Interviewer: A tyrosine sits on a strand of this bacterial HNH nuclease domain-containing protein, between a cluster of aromatic residues and a long loop. How does a nanobody meet it?

The target is: MSYSNETIQRVWNKATIVAGYDSSLWRQDQCGAWIYRHSYGLTSEHGWELDHITPKSKGGSDLLSNLRALHWQNNRSKSDGRLVCVVP

The starting nanobody is: EVQLVESGGGLVQPGGSLRLSCAASGYSISGYLMGWYRQAPGKGREFVAAIDSGGRTNYADSVKGRFTISRDNSKNTVYLQMNSLRAEDTAVYYCAALIGRGPGELYWGQGTQVTVSS

Designer: That is the target's Tyr36, numbering each chain sequentially. The binder's Leu33, Leu98 and Leu106 rest against it and its Tyr37 makes a hydrogen bond, while CDR2 reaches the target's loop. All structures and outcomes here are computed and may not reflect real binding.

Interviewer: With that design as the baseline, what does Leu106 to Phe do in CDR3?

Designer: The prediction is essentially unchanged, so the baseline stays. The ring adds target Trp26 to its Tyr36 contact, but losses elsewhere, including Leu98's contact with Tyr36, may cancel the gain.

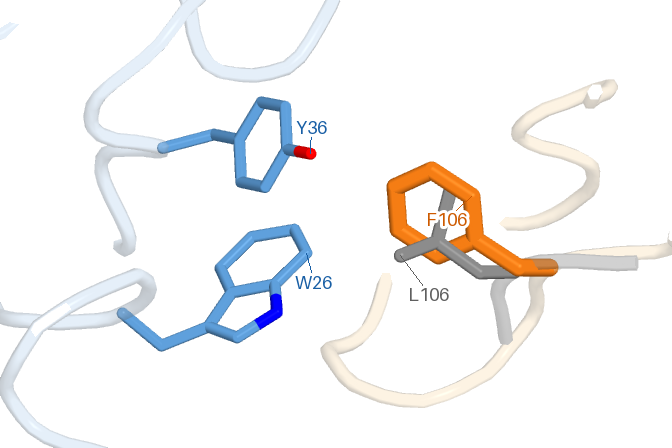
Leu106 to Phe beside Trp26 and Tyr36, with the old side chain gray, the new one orange and target residues blue. Throughout, dashed lines are the polar contacts of just the one model drawn; only those that persist from model to model count as bonds in the text.

Interviewer: And Leu33 to Phe, in CDR1?

Designer: It is predicted to bind far better and becomes the baseline. Leucine reaches only the target's Tyr36, whereas phenylalanine also meets His38, Ser39 and Leu42. The broad ring seems to fill the space between strand and loop.

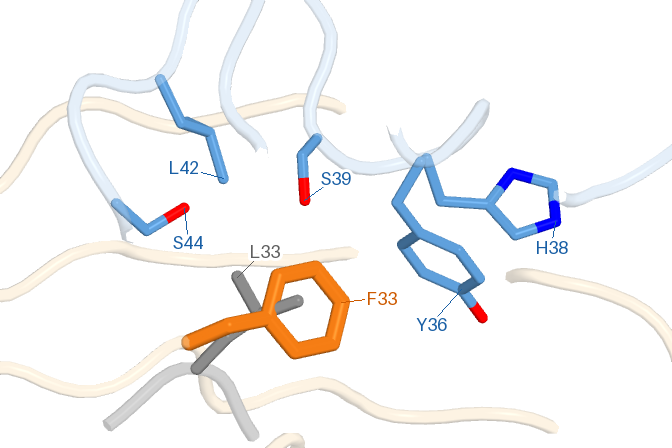
Leu33 to Phe with target Tyr36, His38, Ser39 and Leu42.

Interviewer: What about Asp52 to Met, in CDR2?

Designer: That mutant comes out far behind in the prediction. Aspartate lies against target Leu42 and hydrogen bonds to Thr43's backbone and side chain. Methionine cannot replace those bonds, which may be why no reliable binding arrangement emerges.

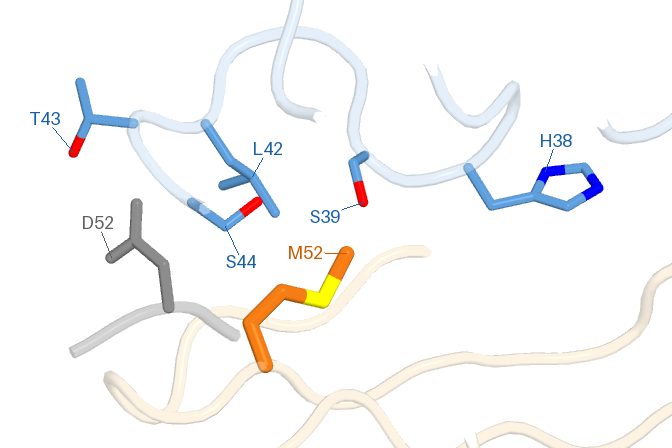
Asp52 to Met near target Leu42 and Thr43.

Interviewer: Suppose Phe33 goes back to Leu, with Ile99 to Leu in CDR3?

Designer: The pair is expected to reduce affinity sharply. Position 33 again touches only target Tyr36, and neither residue at 99 has a lasting contact. Given the earlier single substitution, losing the ring is the likely cause.

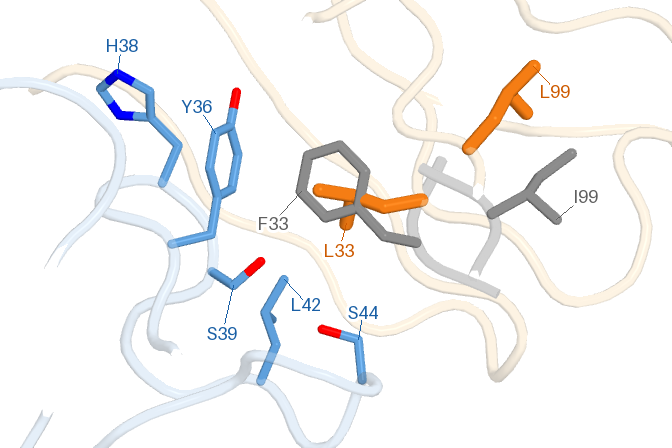
Phe33 to Leu and Ile99 to Leu, with target Tyr36, His38 and Leu42.

Interviewer: How about Phe33 to Thr with Arg101 to Tyr, in CDR3?

Designer: Together they are computed to be strongly unfavorable. Threonine trades the ring's packing for a hydrogen bond to target Ser44. Tyr101 keeps the backbone bond to His46 and leans on Glu45. The lost packing is suspect, though the two effects aren't separated.

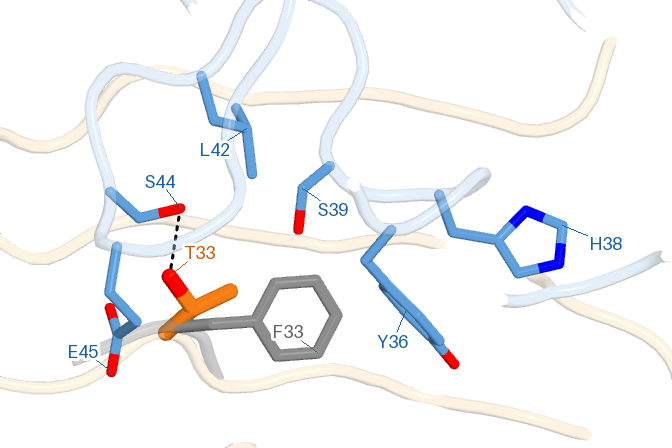
Phe33 to Thr with target Tyr36, Leu42 and Ser44.

Interviewer: What does Leu106 to Phe do now that Phe33 is present?

Designer: This time it comes out ahead in the prediction and joins the baseline. Leucine only grazes target Tyr36 here, while phenylalanine settles against it, and the binder's Gly102 gains a backbone bond to Trp34. Some contacts with His38 and Ser39 disappear, but a substitution's value evidently can depend on its neighbors.

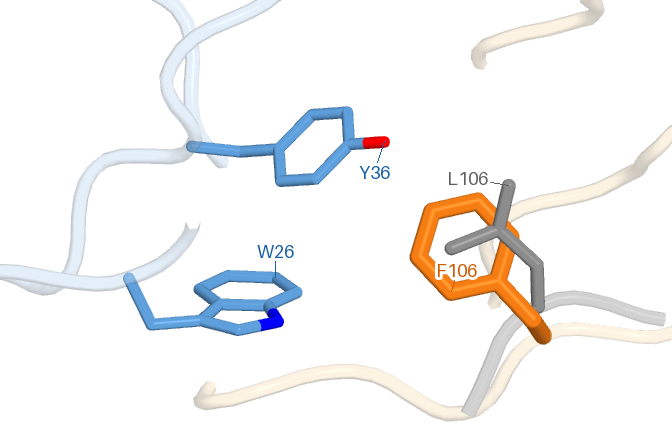
Leu106 to Phe beside target Trp26 and Tyr36.

Interviewer: Elsewhere in CDR3, what of Pro103 to Leu with Gly104 to His?

Designer: The mutant is predicted to bind much worse. Leu103 keeps proline's contacts with target Tyr21, Trp26 and Trp34, and His104 adds packing and a hydrogen bond to Trp26. Yet the binder's Leu98 leaves Trp26 and Tyr36, and Gly102 loses its bond. Either substitution could be reshaping the loop.

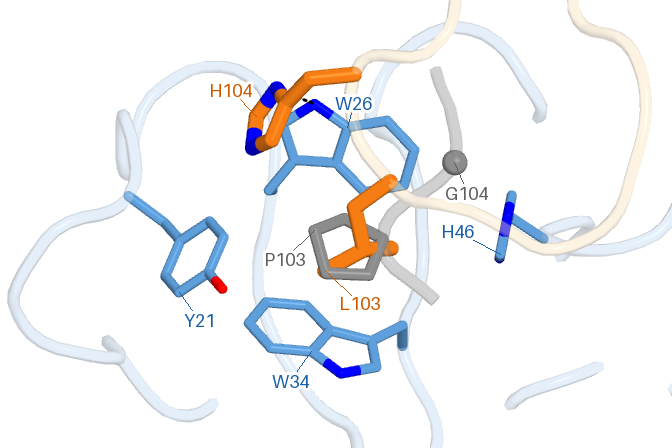
Pro103 to Leu and Gly104 to His among target Tyr21, Trp26 and Trp34.

Interviewer: And Phe33 to Met?

Designer: Expected affinity falls. Methionine keeps the target's Leu42 but loses Tyr36, and Gly102's bond to Trp34 goes too. A flexible hydrophobic chain apparently spans this space less well than a flat ring.

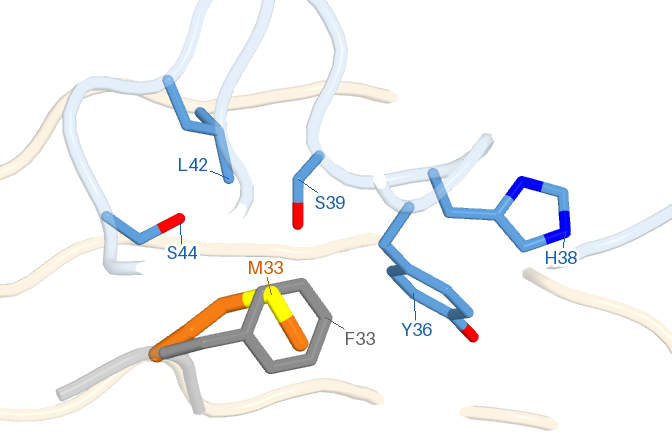
Phe33 to Met with target Tyr36 and Leu42.

Interviewer: What happens with Ser53 to Asp in CDR2, plus Pro103 to His?

Designer: The combination is computed to be favorable, and both enter the baseline. Position 53 has no consistent contact either way, and histidine meets the same three target aromatics as proline. Gly102's backbone bond moves from target Trp34 to His46. The contacts don't clearly explain the gain or assign it to either substitution.

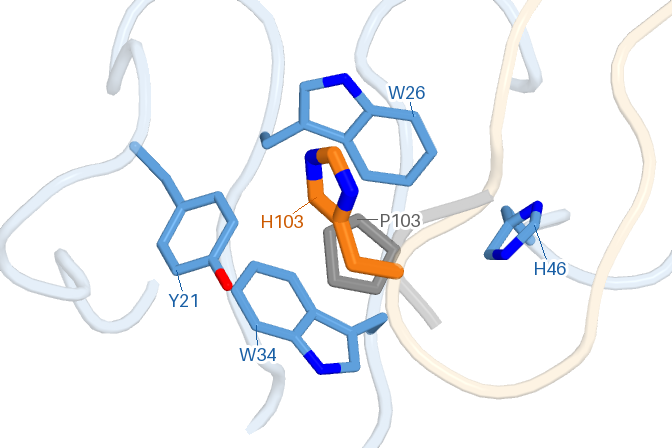
Pro103 to His among target Tyr21, Trp26, Trp34 and His46.

Interviewer: Then Asp52 to Arg with His103 to Trp?

Designer: In the prediction it falls far behind, with no trustworthy placement on the target. Arginine reverses the charge that faces target Thr43, and tryptophan brings more bulk to the aromatic cluster. Either could be responsible.

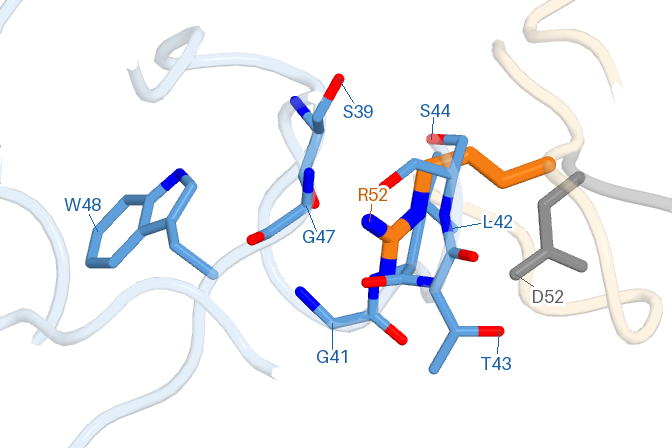
Asp52 to Arg, laid onto the earlier design's pose, near target Leu42, Thr43 and Ser44.

Interviewer: What about Arg101 to Lys?

Designer: Predicted binding is about the same, so arginine stays. Both lie against the target's Glu45, and lysine adds a salt bridge. Such pairs often yield little when exposed to water, which may apply here.

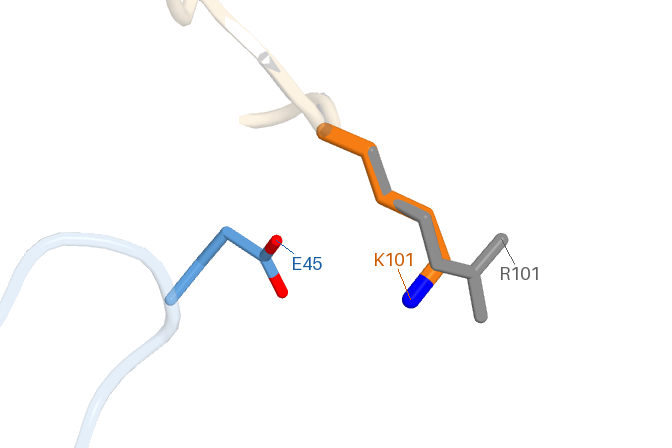
Arg101 to Lys beside target Glu45.

Interviewer: And Asp52 to Trp?

Designer: It is computed to be highly unfavorable, and the complex becomes uncertain. A large indole probably can neither fit beside target Leu42 nor reproduce aspartate's bonds to Thr43.

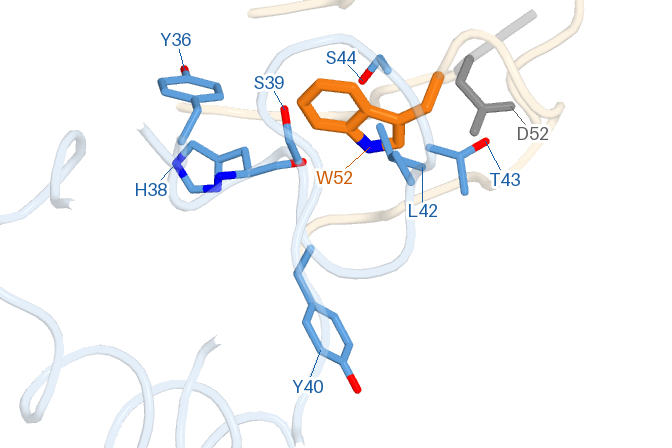
Asp52 to Trp, laid onto the earlier design's pose, near target His38, Leu42 and Thr43.

Interviewer: How does Asn58 to Asp fare, also in CDR2?

Designer: A large drop in affinity is expected, with no dependable pose. Asparagine hydrogen bonds to the backbone of target His38. If its amide donates to a carbonyl there, aspartate would remove the donor and put a negative charge against that oxygen.

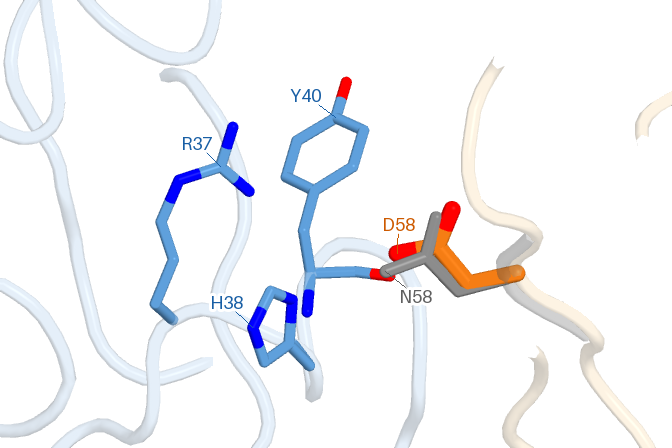
Asn58 to Asp, laid onto the earlier design's pose, near target Arg37, His38 and Tyr40.

Interviewer: Take Asp52 to Asn, with His103 back to Pro.

Designer: That mutant is predicted to bind far worse, again without a settled position. Proline sits well against the target's aromatics in earlier baselines, so suspicion falls on Asn52, although it isn't isolated. The bonds to target Thr43 may need a charged acceptor.

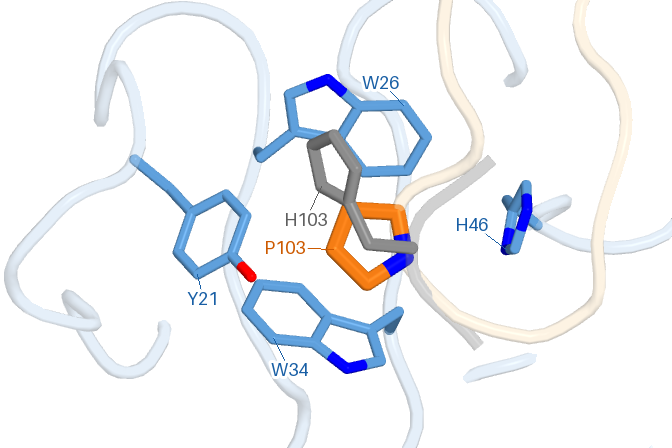
His103 to Pro among target Tyr21, Trp26 and Trp34.

Interviewer: What does Arg56 to Tyr do in CDR2?

Designer: It comes out behind in the prediction. Arginine lies along target Leu42 and Thr43 and hydrogen bonds to Thr43. Tyrosine merely brushes them and Gly41, perhaps because its rigid ring cannot follow the loop.

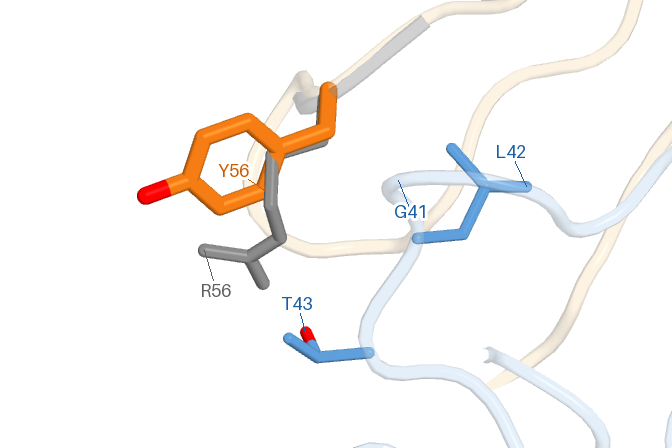
Arg56 to Tyr beside target Gly41, Leu42 and Thr43.

Interviewer: And Gly104 to Arg?

Designer: The substitution is expected to reduce affinity. Glycine hardly touches the target, while arginine contacts Tyr21, Trp26 and Trp34 and hydrogen bonds to Tyr21. But the binder's Leu98 loses Tyr36, Arg101 loses Glu45, and Gly102 loses His46. The new side chain seems to displace the rest of CDR3.

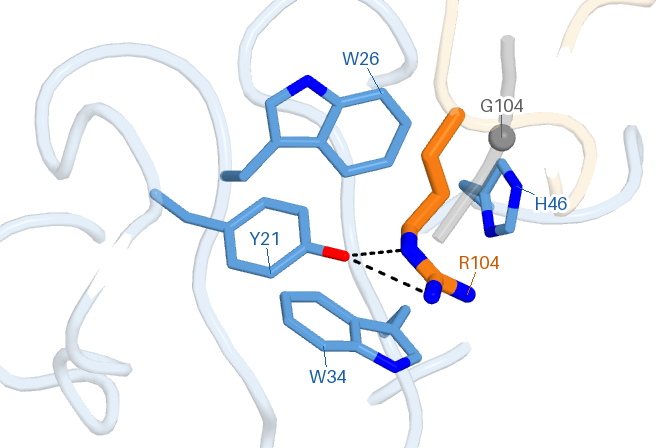
Gly104 to Arg among target Tyr21, Trp26, Trp34 and His46.

Interviewer: What about Gly104 to Ile?

Designer: Predicted binding is much worse. Isoleucine reaches the same target aromatics, without a hydrogen bond, and the same neighboring contacts vanish. The loop probably needs glycine's small size or backbone freedom, and a branched side chain offers neither.

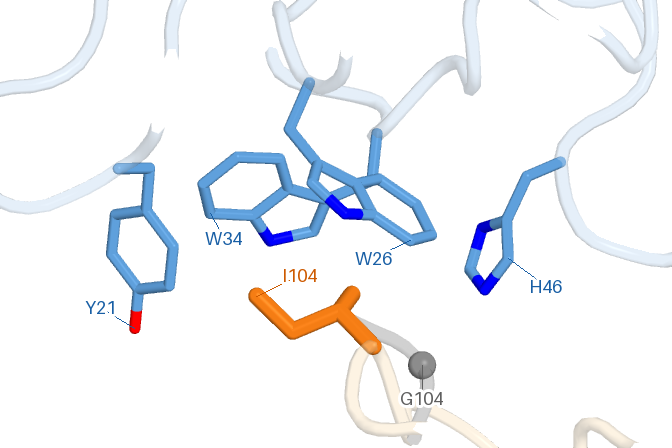
Gly104 to Ile among target Tyr21, Trp26, Trp34 and His46.

Interviewer: Which design is best overall?

Designer: The baseline carrying Leu33 to Phe, Ser53 to Asp, Pro103 to His and Leu106 to Phe. It is predicted to bind far better than the start, with a confidently modelled interface.

Its sequence is: EVQLVESGGGLVQPGGSLRLSCAASGYSISGYFMGWYRQAPGKGREFVAAIDDGGRTNYADSVKGRFTISRDNSKNTVYLQMNSLRAEDTAVYYCAALIGRGHGEFYWGQGTQVTVSS

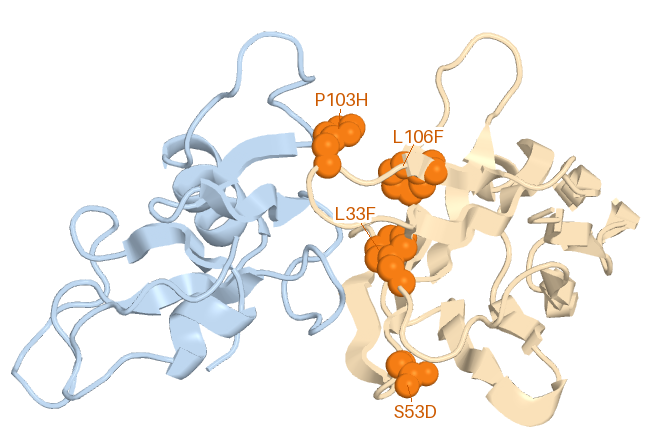
The final complex, with the target pale blue, the binder pale orange and side chains that differ from the start as orange spheres.

Interviewer: So what does this target want from a binder?

Designer: The predictions favor aromatic packing around the target's Tyr36: the binder's Phe33 bridging to Leu42 and, with that in place, Phe106, alongside Leu98 and the hydrogen-bonding Tyr37. The target's loop suits specific polar partners, with Asp52 and Arg56 at Thr43 and Asn58 at the His38 backbone. In CDR3, His103 covers the target's aromatic cluster, favored as a pair with Asp53, while arginine or lysine serves at 101.

The predictions argue against giving up the ring at 33, replacing Asp52, or putting tyrosine at 56 or aspartate at 58. They also favor keeping Gly104, since the larger residues there gain contacts of their own while their neighbors lose theirs.